# Nanobody design against a Phocaeicola vulgatus DNA repair and recombination domain protein

This site on the Phocaeicola vulgatus protein mixes a few hydrophobic helical residues with many acidic and basic ones. A binder has to cover the nonpolar surface without stranding the charges beside it. The structures and binding outcomes below were all predicted, and none was measured.

Target sequence: MFPGKIKKNKEDTKKVSFRLFKEGMKVKEIAEFRELTTGTISNHLLHYVRTGDIKLQELVDQEKINYITAHLQKFSSLPQGVKEIKEKLGEYTSYDEIRFVFEAYKKHIPA

Starting nanobody: QVQLVESGGGLVQAGGSLRLSCAASGLTSSRFNVGWFRQAPGKEREFVAAIGGSRPTQYADSVKGRFTISRDNSKNTQYLQMNSLKPEDTAVYYCAALVYDPKGGGVAHLYWGQGTQVTVSS

In silico complex, binder last:
């Protein structure tokens, strides 16, 4: 069932970003070190936000979490995506900050 | 087995200079990216500088203009030239290498050195 490192190797891309993040690199620094875009690194770390291995406060300042969350609560239904939210919030918050908060917000919505 | 060995650390007065070296051995791939990190007592590890591939050399804001990372491919060695040192630069400095597996479709492995102490006295 465990053929050496094959299964881990397929997931190693996200795991390398996660390890670098836990060793103190920020998203931009990881992107430069790995020669990937910040969007790609954010997607890698989003996986670990979903699993709970990265707390939202490690990625986004609490003031911005509160701001984005308050605006999400004003929608009558869940927004379709981050672009719709970004258009309402402007330059104070980045696309990636909104994406992290939105993914966390979706997980805490009662069934 | 990839091994990274740092050298060149030590005690220096503020305003002085040190040059750190990171020698890599056991490389089985021609593609790897290298960088320096540091950890001061009681603080989290932080990024210092990196060099690799087609991307520009990167420096943390706290060291820009004072530190220069460079690479000698003929020796598989990278260097961190540290000028105008401040007491705030006191830390254990670690080199790191991200080594791409040539058969692994973009799979990379992260290796760390054991660190070298830099102490800057006021």
């Amino acid at each position: 069932m465990f053929p050496g490192k094959i299964k881990k190797n397929k997931e190693d891309t996200k795991k390398v970003s996660f390890r670098l993040f836990k060793e103190g690199m920020k998203v931009k620094e990881i992107a430069e070190f790995r020669e990937l875009t910040t969007g790609t690194i954010s997607n890698h770390l989003l996986h670990y936000v979903r699993t709970g291995d990265i707390k939202l406060q490690e990625l986004v300042d609490q003031e911005k979490i509160n701001y984005i969350t308050a605006h999400l609560q004003k929608f009558s239904s869940l927004p379709q995506g981050v672009k719709e939210i970004k258009e309402k919030l402007g330059e104070y918050t980045s696309y990636d900050e909104i994406r992290f908060v939105f993914e966390a917000y979706k997980k805490h919505i009662p069934a | 087995q990839v091994q990274l060995v740092e050298s060149g650390g030590g005690l220096v007065q503020a305003g002085g200079s040190l040059r750190l070296s990171c020698a890599a051995s056991g490389l089985t791939s021609s593609r790897f990216n290298v960088g320096w990190f540091r950890q001061a007592p009681g603080k989290e590890r932080e990024f210092v500088a990196a060099i690799g591939g087609s991307r520009p050399t990167q420096y943390a804001d706290s060291v820009k203009g004072r530190f220069t990372i460079s690479r000698d491919n003929s020796k598989n060695t990278q260097y961190l030239q540290m000028n105008s040192l401040k007491p705030e630069d006191t830390a254990v400095y670690y080199c790191a290498a991200l080594v791409y597996d040539p058969k692994g479709g973009g799979v990379a492995h992260l290796y760390w050195g054991q660190g070298t102490q830099v102490t800057v006295s006021s």

Numbering runs sequentially along each chain, without an antibody scheme. All swaps are in the binder.

## Round 1

Gly35Trp + Gly52Leu + Pro56Val ranked far worse than the starting design. These CDR1 and CDR2 positions had grazed target Phe33, Glu35 and Glu32, respectively. The variant had no reliable pose, possibly because bulky side chains did not fit where the glycines had been.

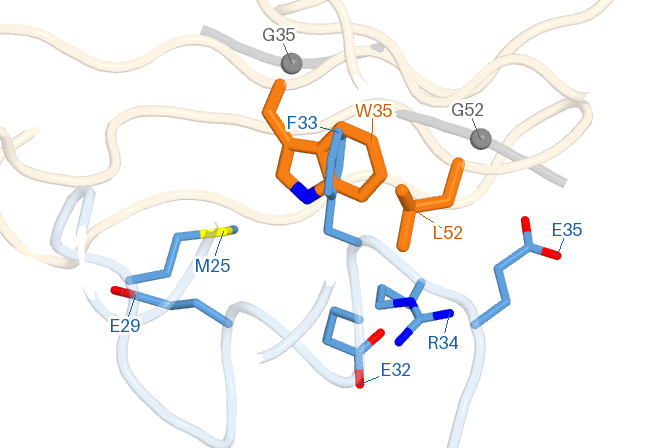
Gly35Trp and Gly52Leu overlaid on the earlier pose near target Phe33 and Glu35, with old side chains gray, new ones orange and target residues blue. Throughout, dashed lines are the polar contacts of just the one model drawn; the text counts only contacts that most of the models share.

## Round 2

Leu98Val + Tyr100Arg + Val107Phe + Ala108Val raised predicted affinity, and all four CDR3 swaps were kept. In a shifted pose, Val98 lay against target Val16 and Phe33, where leucine had met Phe33 and Arg34. Val108 remained peripheral, and positions 100 and 107 lost steady contact. Framework Phe47 gained a backbone hydrogen bond with target Glu23, so the benefit may have come from repositioning.

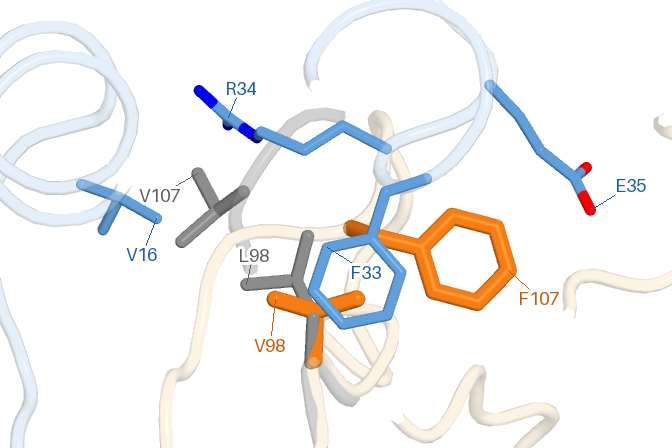
Leu98Val and Val107Phe near target Val16 and Phe33, with the old binder overlaid on the new pose.

## Round 3

With Val34Ala + Arg55Val + Gln58Val + Leu110Lys, predicted affinity fell sharply, and no dependable pose emerged. Arg55 and Gln58 had rested on the target's Glu29, Glu32 and Glu35 cluster, which short valines might not reach. Lys110 may also have brought positive charge too close to target Arg19.

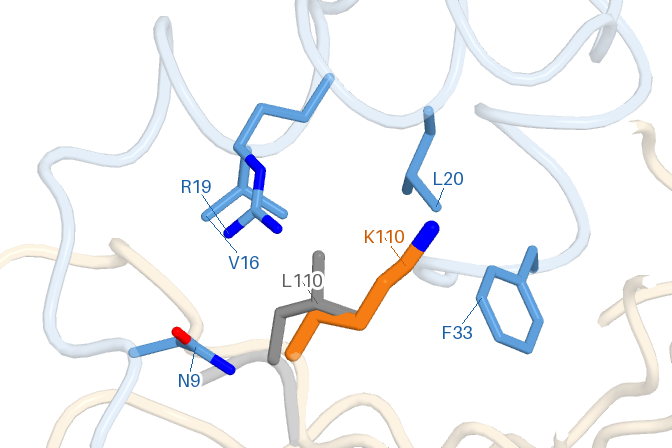
Leu110Lys overlaid on the earlier pose near target Val16, Arg19 and Leu20.

## Round 4

Gly35Asp + Ala50Leu + Gly53Ser + Tyr111Ala came out far behind in the prediction. Binder Gly35 and Ala50 had bordered target Phe33, and the Gly53 backbone had bonded to target Glu35. The variant's placement was uncertain, but charge and bulk beside the aromatic ring were plausible liabilities.

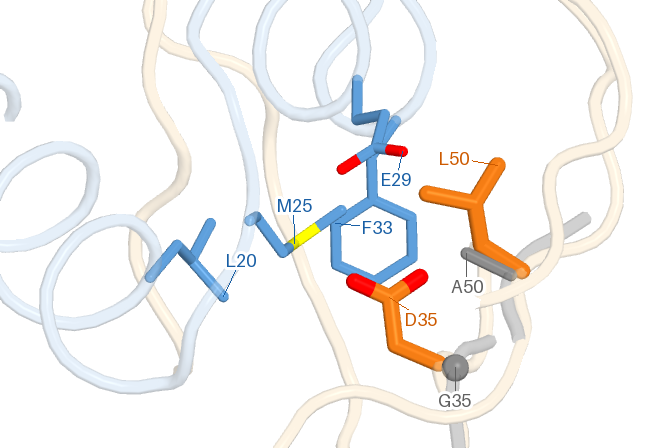
Ala50Leu and Gly35Asp overlaid on the earlier pose near target Met25 and Phe33.

## Round 5

Asn33Ser + Val99Glu + Gly106Leu + His109Gly increased predicted affinity and became the best design so far. Two previously unengaged CDR3 positions found partners: Glu99 formed a salt bridge with target Lys10, and Leu106 made a backbone hydrogen bond with target Thr13. These probably outweighed the loss of His109's packing on target Lys10. Ser33 preserved asparagine's hydrogen bond to the target Phe33 backbone, though not the one to Glu35.

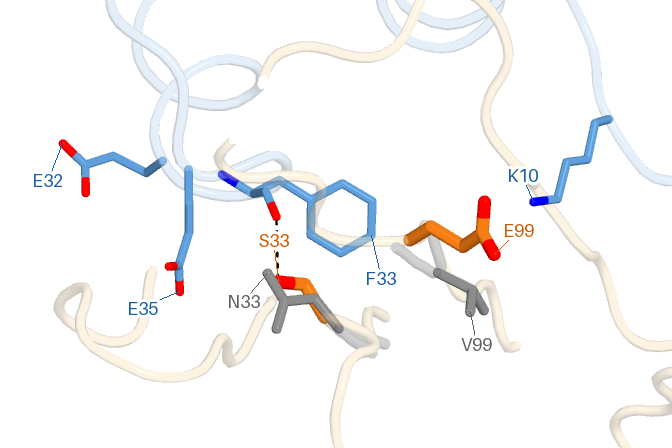
Asn33Ser and Val99Glu with target Lys10, Phe33 and Glu35.

## Round 6

Gly52Thr + Pro56Asn + Gln58Ile ranked better, and these CDR2 swaps were carried forward. Thr52 packed against and hydrogen-bonded to target Glu35, which glycine had only skimmed. Ile58 spanned target Glu29, Glu32 and Phe33, where glutamine had met just Glu32, while Asn56 made no lasting contact. The added packing may have compensated for Arg55 losing its salt bridge to target Glu32.

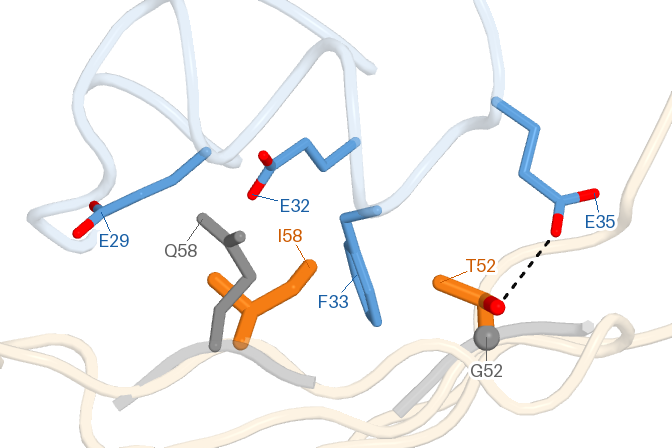
Gln58Ile and Gly52Thr with target Glu29, Glu32, Phe33 and Glu35.

## Round 7

Predicted affinity was much lower for Thr52Lys + Leu106Arg + Val108Met. Despite its complementary charge, Lys52 hardly reached target Glu35, and both Thr52's and Ser54's hydrogen bonds to it vanished. Arg106 paired with target Asp12 but sat near the like-charged Lys14. Met108 traded packing on target Val16 for Thr13.

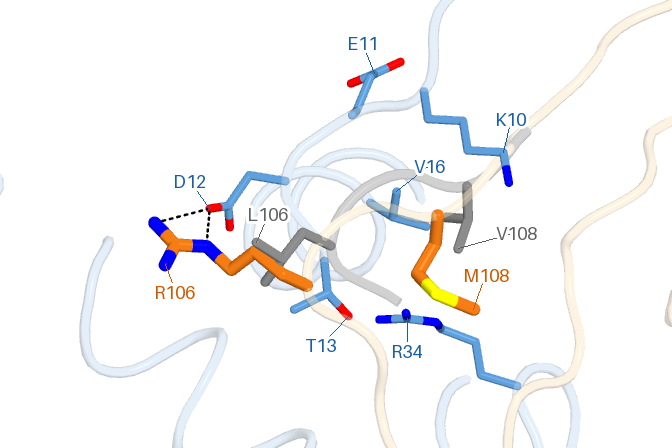
Val108Met and Leu106Arg with target Asp12, Thr13 and Val16.

## Round 8

Val98Met + Val108Arg + Gly109Ile + Tyr111Leu decreased predicted affinity. The binder adopted a different pose, with Met98 reaching target Met25 and Ile109 meeting Glu23. Arg108 lost valine's backbone bond to target Glu11 and its packing on Val16, and Leu111 no longer touched target Asn9. The new contacts apparently did not make up for this.

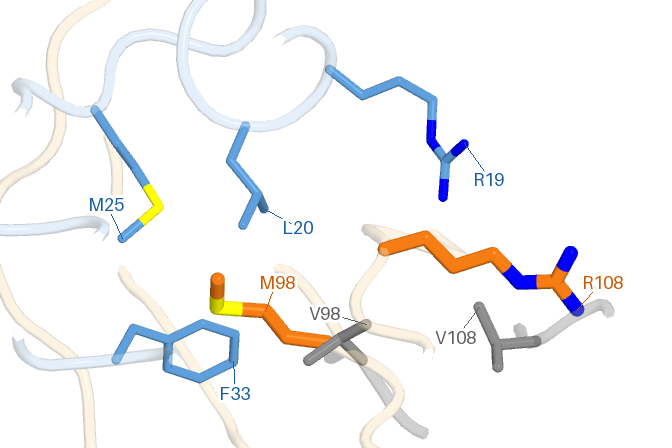
Val98Met and Val108Arg near target Arg19, Met25 and Phe33, with the old binder overlaid on the new pose.

## Round 9

Ser33Gly + Glu99Ile + Phe107Leu + Leu110Tyr ranked far worse. Gly33 lost the hydrogen bond to target Phe33, Ile99 could not pair with Lys10, and Leu107 left Glu11 and Asp12. In the shifted pose, Tyr110 lay on target Arg19 and Glu23, abandoning the nonpolar Val16 and Leu20. Any of these losses could have contributed.

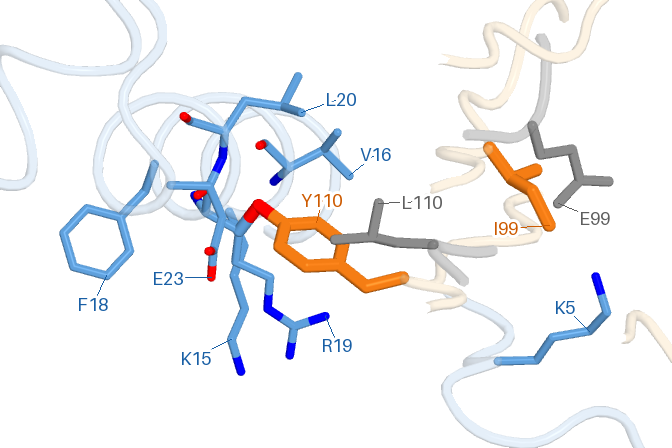
Leu110Tyr and Glu99Ile near target Arg19 and Glu23, with the old binder overlaid on the new pose.

## Round 10

For Thr52Lys + Ile58Leu + Arg100His + Val108Tyr, predicted affinity dropped steeply. Lys52 and His100 still touched target Glu35, but the hydrogen bonds from positions 52 and 54 and the Arg100 salt bridge were gone, probably leaving the carboxylate poorly satisfied. Leu58 reached only target Glu32, and Tyr108 gave up Glu11 and Val16 for Thr13.

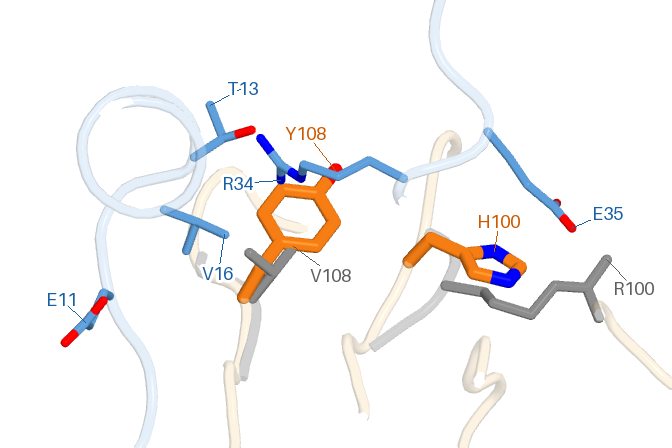
Val108Tyr and Arg100His with target Thr13, Val16 and Glu35.

## Round 11

Ser33Asn + Val98Ile + Leu106Pro + Phe107Arg left predicted affinity about level and was not adopted. Ile98 retained the packing on target Phe33 and Arg34, and Pro106 retained the backbone bond to Thr13. Asn33 added a hydrogen bond to target Glu35, and Arg107 one to the Lys10 backbone, perhaps offsetting two bonds to Glu35 lost from CDR2.

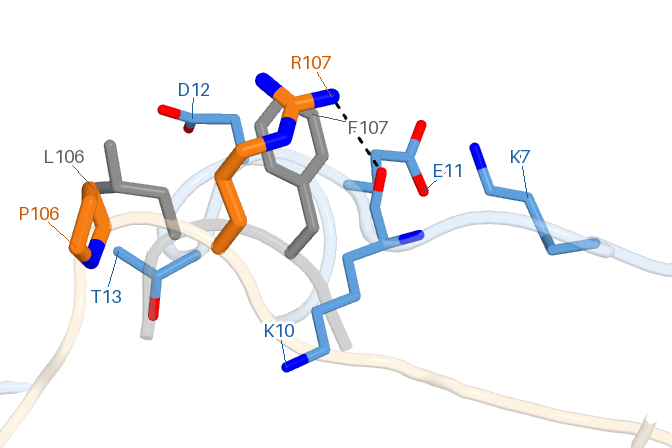
Phe107Arg and Leu106Pro with target Lys10, Glu11 and Thr13.

## Round 12

Ser33Thr + Val34Trp + Arg100Asn came out behind in the prediction. Thr33 behaved like serine, and Trp34, like valine, only brushed target Phe33. Neutral Asn100 could not keep the salt bridge to target Glu35, a possible cause alongside packing lost from Ile58 and Val98.

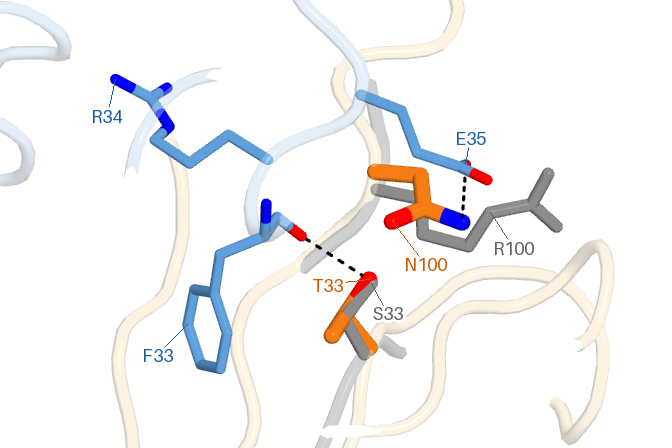
Ser33Thr and Arg100Asn with target Phe33, Arg34 and Glu35.

## Round 13

Gly35Tyr + Glu99Gln + Leu106His + Leu110Glu lowered predicted affinity greatly. Tyr35 reached target Leu20, Glu23, Met25 and Phe33, and Glu110 formed a salt bridge with Arg19. However, the pose shifted, and the binder lost its links to target Lys10, Thr13 and Val16 and its hydrogen bond to Phe33. The tyrosine may have gained its contacts by displacing others.

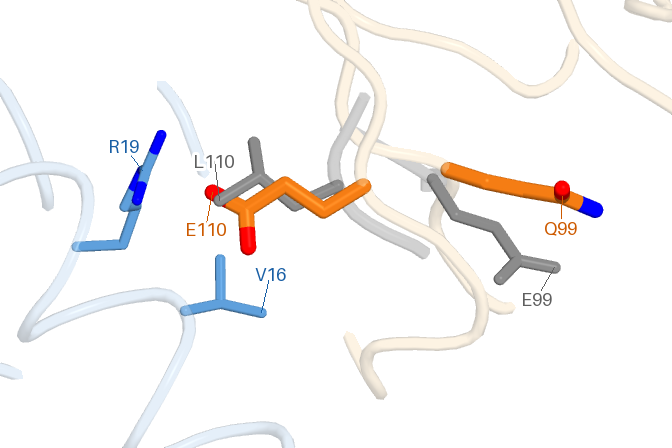
Leu110Glu and Glu99Gln near target Val16 and Arg19, with the old binder overlaid on the new pose.

## Round 14

Tyr59Asp + Val108Tyr + Leu110Trp ranked much worse. Position 59 stayed marginal, but Tyr108 moved to target Lys8, and neither new aromatic packed against Val16. The pose shifted and the bonds to target Lys10 and Thr13 broke, suggesting that the larger rings had dislodged CDR3.

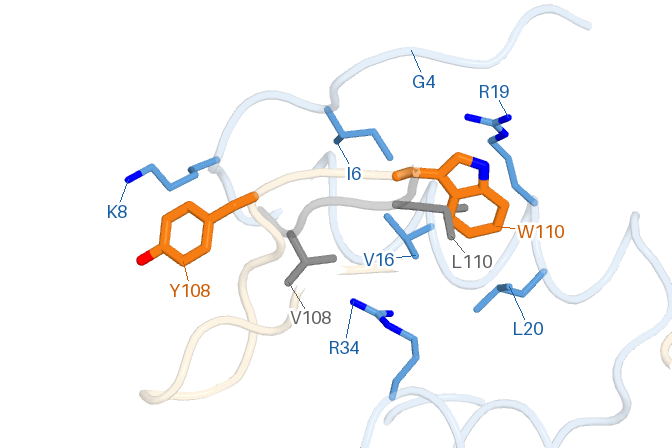
Leu110Trp and Val108Tyr with target Lys8, Val16, Arg19 and Leu20.

## Round 15

Predicted affinity fell a long way with Ser33Arg + Tyr59Arg + Arg100Gly + Leu106Ile. Arg33 preserved serine's contacts with target Phe33, but the other three new residues had no stable partner. CDR3 lost its salt bridges to target Glu35 and Lys10 and its backbone bond to Thr13, which likely explained the decline.

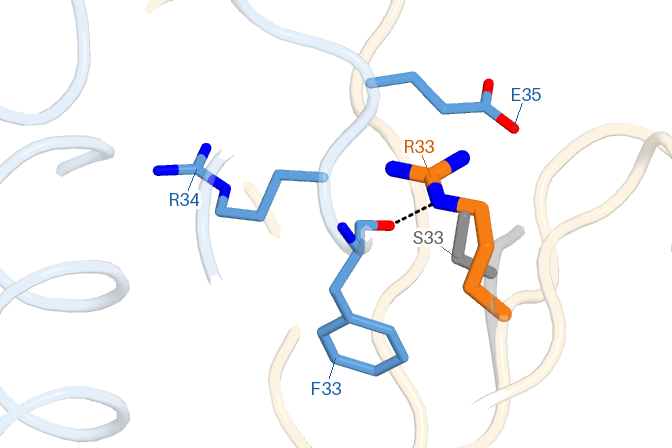
Ser33Arg with target Phe33, Arg34 and Glu35.

## Round 16

Gly53Arg + Val98Pro + Phe107Ile + Tyr111Ala ranked about the same and was not kept. In a shifted pose, Arg53 made a salt bridge with target Glu35, which glycine had scarcely met, and Pro98 stayed on Phe33. Such contacts may have balanced the packing lost at target Asn9, Glu11 and Asp12 and the hydrogen bonds lost from Ser33 and Thr52.

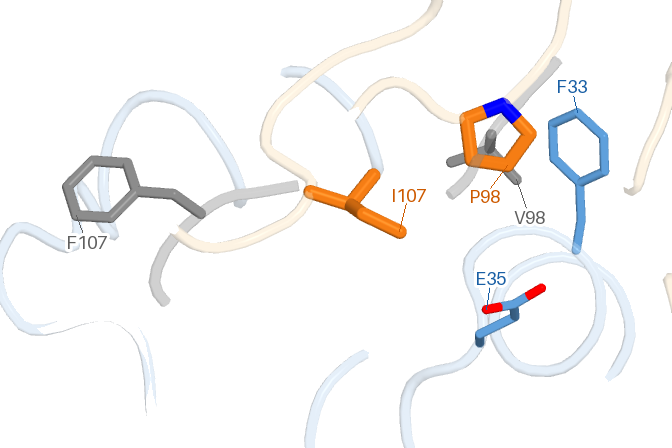
Phe107Ile and Val98Pro near target Phe33 and Glu35, with the old binder overlaid on the new pose.

## Final design

The round 6 design, which combined the swaps from rounds 2, 5 and 6, was the best overall. Its predicted affinity was far higher than the start's, with a moderately confident interface.

Final sequence: QVQLVESGGGLVQAGGSLRLSCAASGLTSSRFSVGWFRQAPGKEREFVAAITGSRNTIYADSVKGRFTISRDNSKNTQYLQMNSLKPEDTAVYYCAAVERDPKGGLFVGLYWGQGTQVTVSS

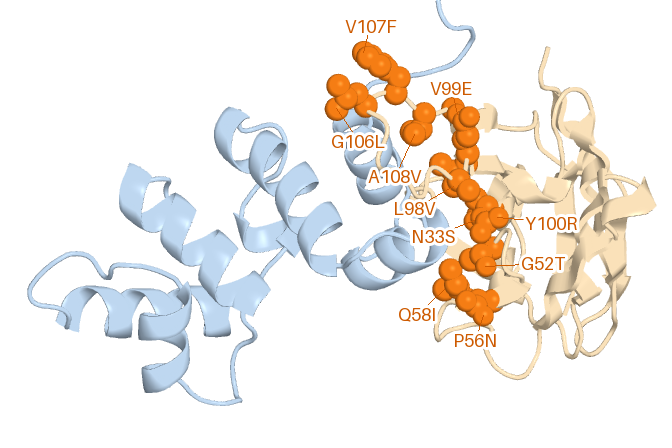
The final complex, with the target pale blue, the binder pale orange and side chains differing from the start as orange spheres.

## What the target wants

Because swaps came in groups, single-position preferences are inferences. The predictions favor surrounding target Phe33 with compact side chains (binder Ser33, Ala50, Ile58 and Val98) and covering target Val16 and Leu20 with aliphatic ones (Val108 and Leu110). Framework Phe37 and Phe47 covered target Met25, while Arg45 and Trp112 met Glu23.

Among polar contacts, the predictions favor an acid at binder position 99 for target Lys10, and donors or positive charge around target Glu35, supplied here by Thr52, Ser54 and Arg100. Backbone bonds from binder positions 106 and 108 held target Thr13 and Glu11. Positions 33, 98, 106 and 107 accepted some variation.

The predictions argue against lysine at 52 and against replacing binder Gly35, Glu99, Val108 or Leu110 with the residues tried, since every such variant of those residues ranked worse. A new salt bridge was no guarantee of higher predicted affinity when existing contacts were lost.